The target is a gamma-glutamylcyclotransferase AIG2-like domain-containing protein from a Planctomycetaceae bacterium.

Target sequence: MESARALTTAEQLRQDAPMATPDQTCNPRTSPQGVFVYGTLQQGEERAGAWPRSPRSRQQATARGILFDLGPYPAMLPGNDLVGGEFCEITTLDMPATLQVLDHIEGYNQGDANLYERRVIACYLETGKTVSAYTYFLAQSDRTHALDKVAAGSDGIHRWRRGSLCRTTEQ

Starting minibinder sequence: SLEEIMREIAKGKSYDDADLALKRSFEKGLLSSKQFSRFYRAISEHFSSGGRDPEELFRRLRAAQ

Structure prediction before any mutation:
Amino acid sequence: MESARALTTAEQLRQDAPMATPDQTCNPRTSPQGVFVYGTLQQGEERAGAWPRSPRSRQQATARGILFDLGPYPAMLPGNDLVGGEFCEITTLDMPATLQVLDHIEGYNQGDANLYERRVIACYLETGKTVSAYTYFLAQSDRTHALDKVAAGSDGIHRWRRGSLCRTTEQ
Amino acid sequence: SLEEIMREIAKGKSYDDADLALKRSFEKGLLSSKQFSRFYRAISEHFSSGGRDPEELFRRLRAAQ
């Protein structure tokens, strides 16, 4: 089954991106010090308590992508919209265990076809700083439906929030 | 089949295992959003109550379908 005829190019571009690994495209101290979350892992959302260790800090942030509402949860594809979420600071000591848990939740590198793929992305903090963060993009999937894009708010930022999940699960 | 989907979910030894199996079936287009929500609640209730028996989880899923 071909999941998306129009998505093949996006999948190839994502695979061929110059920033294919976390450490190869950045300055020498380049391992991300946090995770960008935009869905159920955010404060106030259903999986906010799933972290194996609480992040050292959380702050509002944006990243470039295209945000979709899958119903019970969101997904992001590469793109140029501003997606709103949280930068969750994770110490170097906590990062391996954190990624192992998040990879499991997101279905990345679990022995089957990936549900989401972990990548490193630029993350824009409210302080004006830009940092690297791990985040999860939707992998190529057997899903054949068009994805419902999350609309931008009045500030031009696309956010998936607790109301979206509640509204979806109440159909 | 829906029974095969429910059996696959019920093999999950933890909340995260069962949730991942549910999400995989949903991403394949095998479940409606309503079915996803009902199974998600069944999984959540089972593990939050301390459930560990795969047959009990399967029965919860079947009752929720």

All structures and binding effects described here are computed, not measured.

Round 1 makes the mutations L20R and F36Y in the starting design, which serves as the first reference. L20, in the binder's second helix, rests against target G107, and F36, in its third helix, lies against target P72 and Y73. Computed binding goes down sharply, and the variant cannot be placed reliably on the target. Both mutations add polar groups at packing contacts, which may be the problem, but their effects cannot be separated.

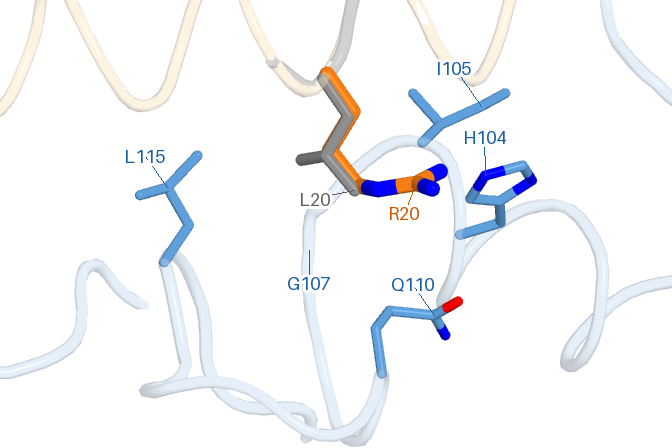
L20R overlaid on the reference pose, with the old side chain in gray, the new one in orange, and target residues including H104, G107 and L115 in blue. In every panel, a dashed line is a polar contact in that particular model; the description keeps to bonds found in a majority of the models.

Round 2 tries Y40H and R41T in helix 3. Binder Y40 packs against target E46 and hydrogen-bonds to it, while R41 has no lasting contact with the target. The pair is expected to help, and this variant becomes the reference. H40 keeps both interactions with E46, T41 still has no steady partner, and binder Y15 gains a hydrogen bond to E46. The smaller ring may let the binder settle better around this carboxylate, although R41T could also contribute.

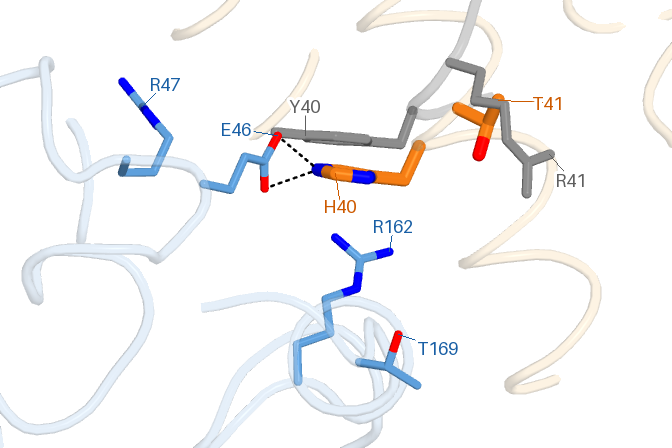
Y40H and R41T, shown with target E46, R47, R162 and T169.

Round 3 introduces K23F and E27Y in helix 2. K23 lies along target Y73 and donates a hydrogen bond to the backbone of target I105; E27 hydrogen-bonds to Y73 and touches target L115. Computed binding goes down a long way, so the reference stands. In a shifted pose, F23 meets target L70, Y73, L115, Y116 and L138, while Y27 reaches target L115, L138, Q140 and R143. More contacts need not mean a better fit: phenylalanine cannot replace the lysine's backbone hydrogen bond, and that loss may outweigh the added packing.

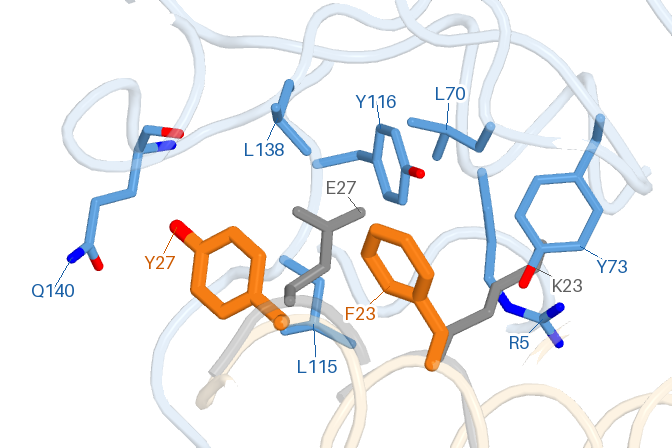
K23F and E27Y among target L70, Y73, L115, Y116, L138 and Q140.

In round 4, K23M and E27W replace the same residues, the binder's hydrogen-bonding partners for target I105 and Y73. These mutations are expected to hurt badly, and no dependable pose emerges. Methionine resembles lysine in length and flexibility but lacks its charged tip, which suggests that shape alone is not enough. The bulky tryptophan could equally be responsible.

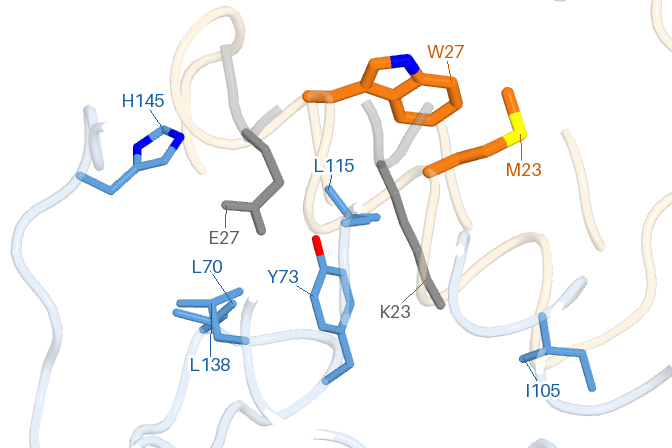
K23M and E27W overlaid on the reference pose, near target Y73, I105, L115 and L138.

Round 5 combines K23L with F26L, changing two helix 2 side chains that lean on target Y73. Computed binding goes down steeply, leaving the binder's position uncertain. Leucine offers neither the lysine's hydrogen bond nor the phenylalanine's flat ring, and either loss might loosen the fit.

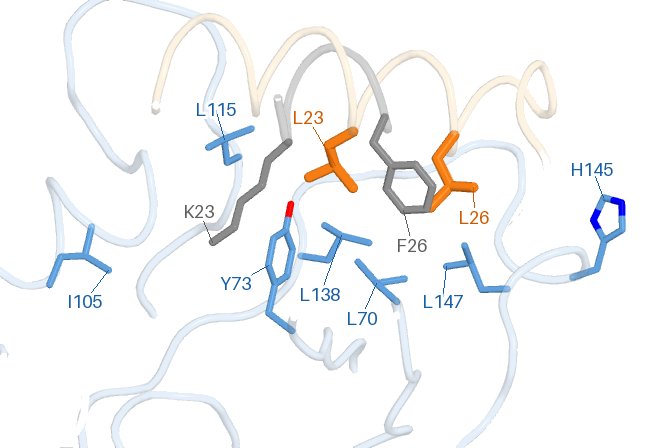
K23L and F26L, with target residues including L70, Y73, I105 and L115.

Round 6 tests R24K and F26S. Binder R24 hydrogen-bonds to the backbone of target A113, and F26 contacts target Y73. The combination is expected to hurt greatly, and the model finds no clear binding arrangement. Serine removes most of the packing surface at position 26, while lysine keeps arginine's charge but has less reach. Either could account for the result.

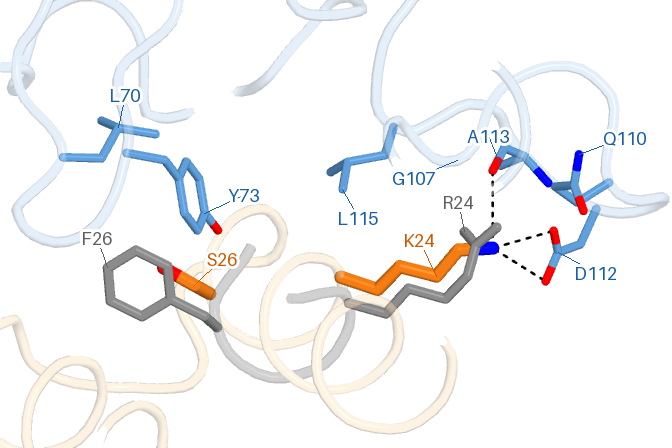
R24K and F26S beside target L70, Y73, D112, A113 and L115.

Round 7 pairs K23F with G29S. K23 supplies the hydrogen bond to target I105, whereas G29, in a binder loop, only grazes target H145. Computed binding again goes far down, with no trustworthy pose. K23F has now fared poorly with two different partners, which casts suspicion on it, though replacing a loop glycine can carry its own cost.

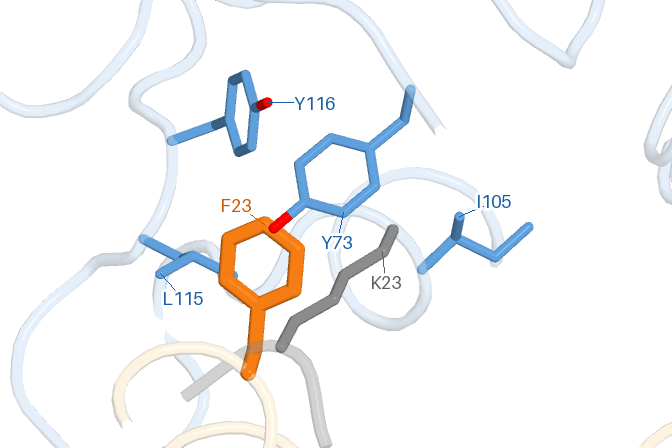
K23F overlaid on the reference pose, with target Y73, I105, L115 and Y116.

Round 8 makes K23W alone, replacing the lysine that touches target Y73 and I105. This mutation is expected to hurt severely, and the binder no longer has a well-defined placement. Here the effect belongs to position 23. Since aromatic and aliphatic replacements have all accompanied large losses, the missing amino group is a more likely common cause than size.

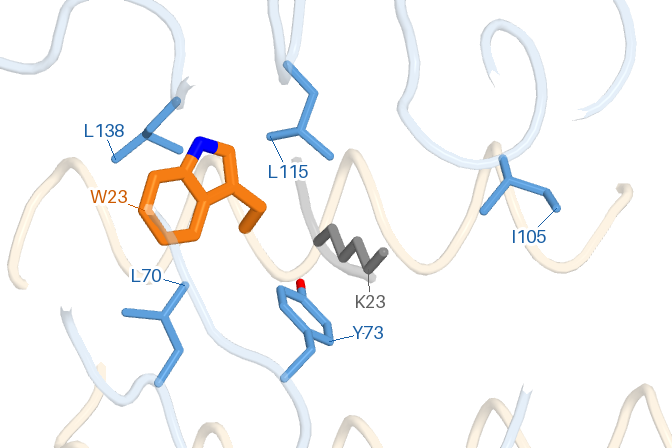
K23W among target L70, Y73, I105, L115 and L138.

Round 9 brings Y15F and E27I to helix 2. Y15 hydrogen-bonds to target E46 and packs against target R47; E27 hydrogen-bonds to target Y73 and touches target L115. Computed binding goes up, and both mutations join Y40H and R41T in the reference. F15 keeps the R47 contact, while I27 nestles against target L70, L115, L138 and R143. The hydrogen bonds of both old side chains are gone. A plausible reading is that this leucine-rich patch suits isoleucine better than a carboxylate, but neither mutation is tested alone.

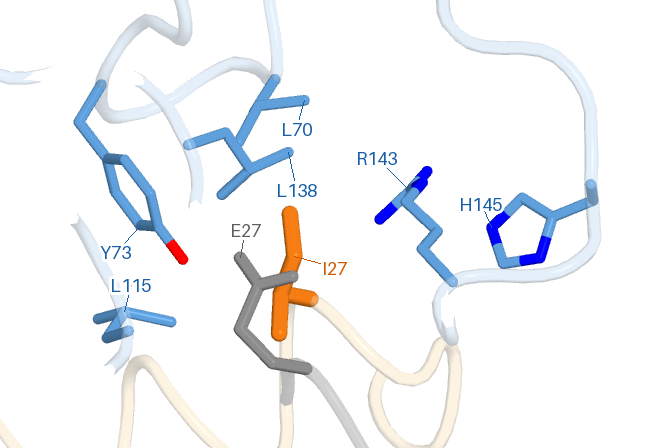
E27I with target L70, Y73, L115, L138, R143 and H145.

Round 10 applies K23V and H40M to the new reference. Binder K23 now packs against target Y73 and L115, bonds to Y73 through its own backbone, and retains its bond to I105. Binder H40 hydrogen-bonds to target E46. Computed binding goes down heavily, and no pose can be assigned with confidence. Neither new side chain can donate a hydrogen bond, so two polar anchors are probably lost together.

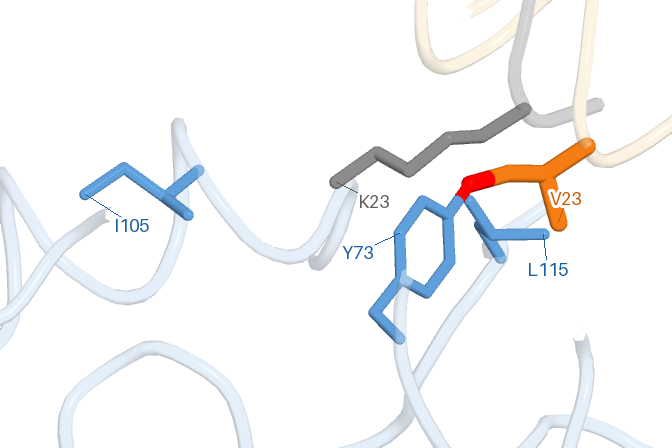
K23V next to target Y73, I105 and L115.

In round 11 the mutation is K28F, at a helix 2 residue that only brushes target R143 and H145. It is expected to hurt, though less than the earlier losses, and is not kept. F28 does pack against target Q140, so the contacts do not explain the decline.

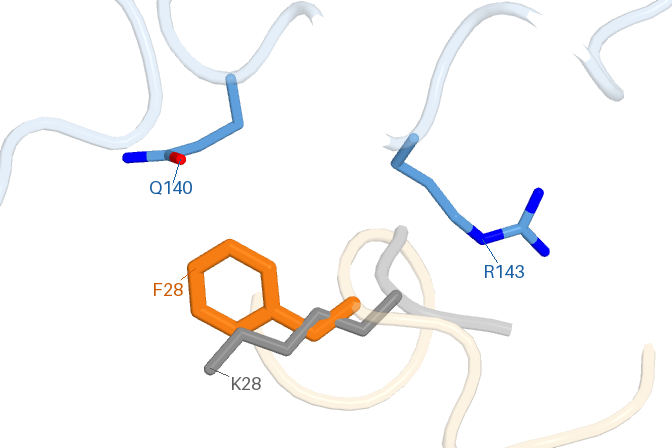
K28F with target Q140 and R143.

Round 12 tries L20Q, where the reference leucine sits against target G107 and L115. Computed binding goes down markedly. Q20 keeps both contacts and adds a hydrogen bond to the backbone of target H104. The pose also shifts: binder F26 leaves target P72 and Y73, while binder F36 and H40 pick up target L70 and P72, respectively. The new hydrogen bond may not repay the cost of taking a polar amide out of water at a site that suits leucine.

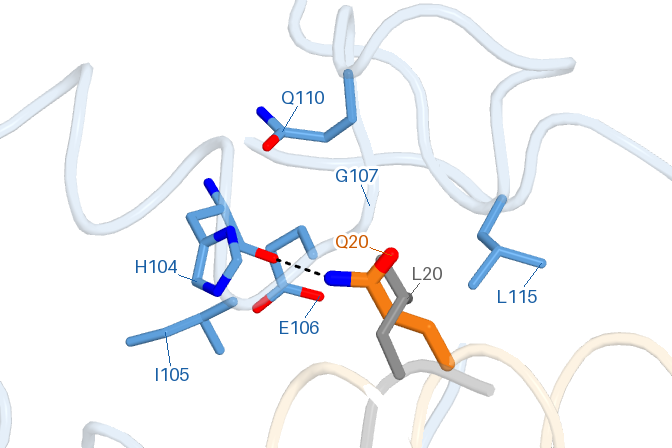
L20Q near target H104, I105, E106, G107, Q110 and L115.

Round 13 combines L20Q with H40R, altering the binder's contacts with target G107 and L115 and its hydrogen bond to target E46. Together they are expected to hurt a great deal. Q20 again bonds to the H104 backbone and touches G107, but not L115, and R40 forms a salt bridge with E46. Since L20Q is costly by itself, this shows only that the salt bridge does not rescue it.

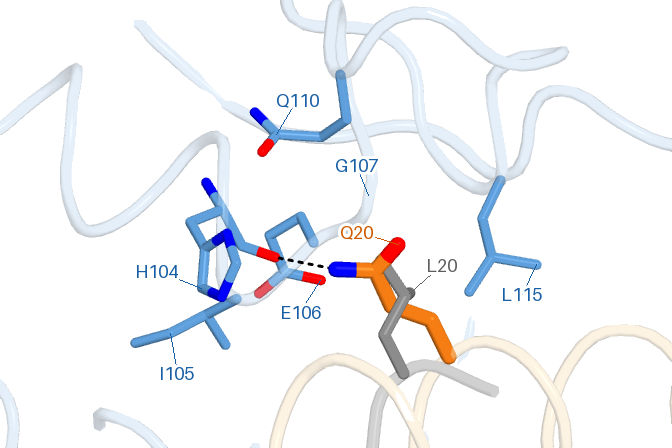
L20Q, shown with target residues including H104, G107 and L115.

Round 14 makes F15N and F26A. F15 rests on target R47, and F26 covers target L70, P72 and Y73. Computed binding goes down by a wide margin. The binder moves, and neither new residue holds a steady contact with the target. Lost aromatic packing is the likely cause, though the share of each ring is unknown.

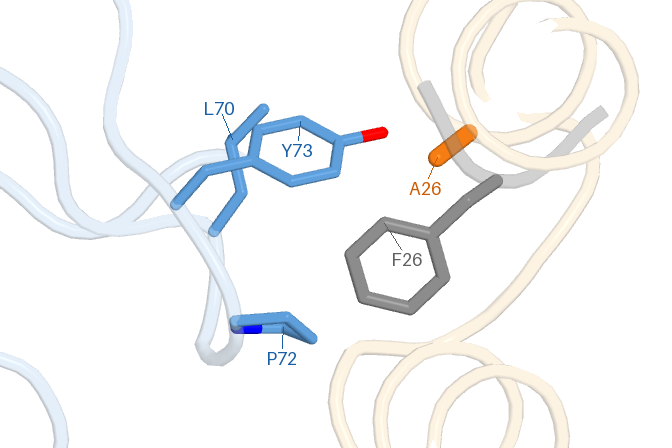
F26A with target L70, P72 and Y73.

Round 15 tests D17L and K23Y in helix 2. D17 hydrogen-bonds to target H104, and K23 engages target Y73, I105 and L115. The pair is expected to hurt strongly, and the complex has no reliable geometry. Leucine cannot keep the bond to H104, and tyrosine's hydroxyl, fixed on a rigid ring, is probably a poor substitute for lysine's flexible, charged tip.

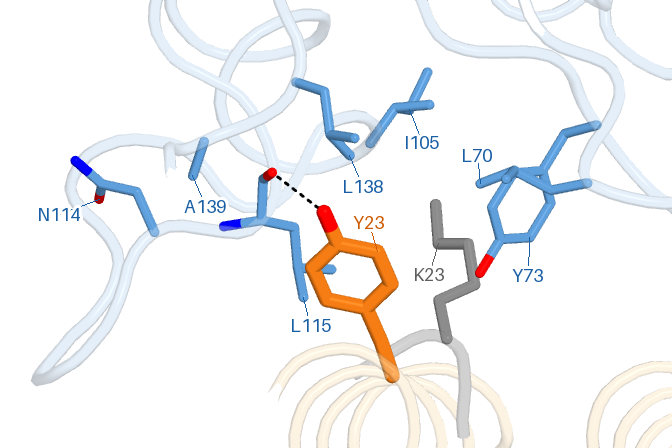
K23Y among target L70, Y73, I105, L115 and L138.

Round 16 introduces D19S in helix 2. D19 forms a salt bridge with target R47 in the starting design but hardly reaches it in the reference. Computed binding goes up, and the mutation is kept. S19 hydrogen-bonds to target Y73 as the pose shifts, and binder F15, F36 and H40 gain packing against target E46, L70 and P72, respectively. A small, neutral hydroxyl probably fits here better than a poorly paired charge. Binder F26 leaves P72 and Y73, as it does in round 12, so that departure alone is unlikely to explain the earlier loss.

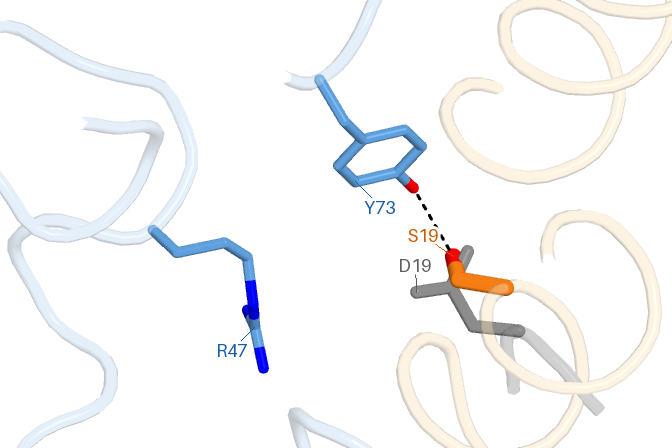
D19S with target R47 and Y73.

The round 16 variant is the best design overall. It carries Y15F, D19S, E27I, Y40H and R41T, its computed binding is far above that of the start, and its interface is predicted with confidence.

Final sequence: SLEEIMREIAKGKSFDDASLALKRSFIKGLLSSKQFSRFHTAISEHFSSGGRDPEELFRRLRAAQ

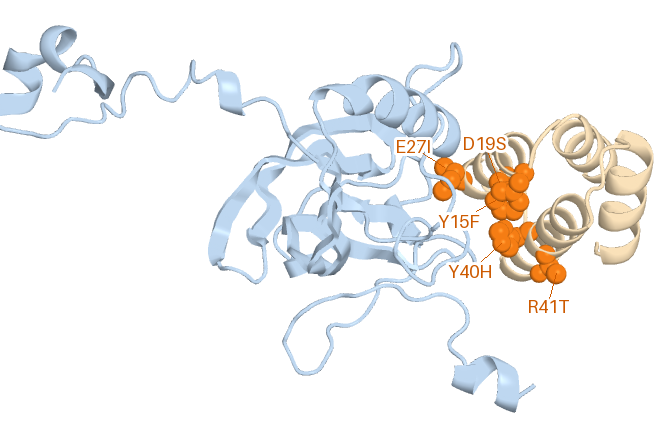
The final complex, with the target in pale blue, the binder in pale orange, and side chains that differ from the start as orange spheres.

Against this target, the predictions favor a binder whose second and third helices gather around target Y73. The clearest preference is for lysine at binder position 23, where it packs against target Y73 and L115 and bonds to the I105 backbone. Around it they favor nonpolar side chains: leucine at 20 against target G107 and L115, and isoleucine at 27 against target L115 and L138. The best design also has phenylalanine at 15 for target E46 and R47, at 26 for target L70 and R143, and at 36 for target L70, P72 and Y73. Support for these rings and for I27 comes only from paired mutations.

The favored polar partners are compact: serine at 19 for target Y73 and, less certainly, histidine at 40 for target E46 and Y73. Binder D16, D17, R24 and S44 make further polar contacts with target R47, H104, A113 and E46, respectively, though none is tested alone. The predictions argue against replacing K23 with a nonpolar or aromatic residue, making position 20 polar, stripping the rings from positions 15 and 26, or adding phenylalanine at 28, even when such a change creates new contacts.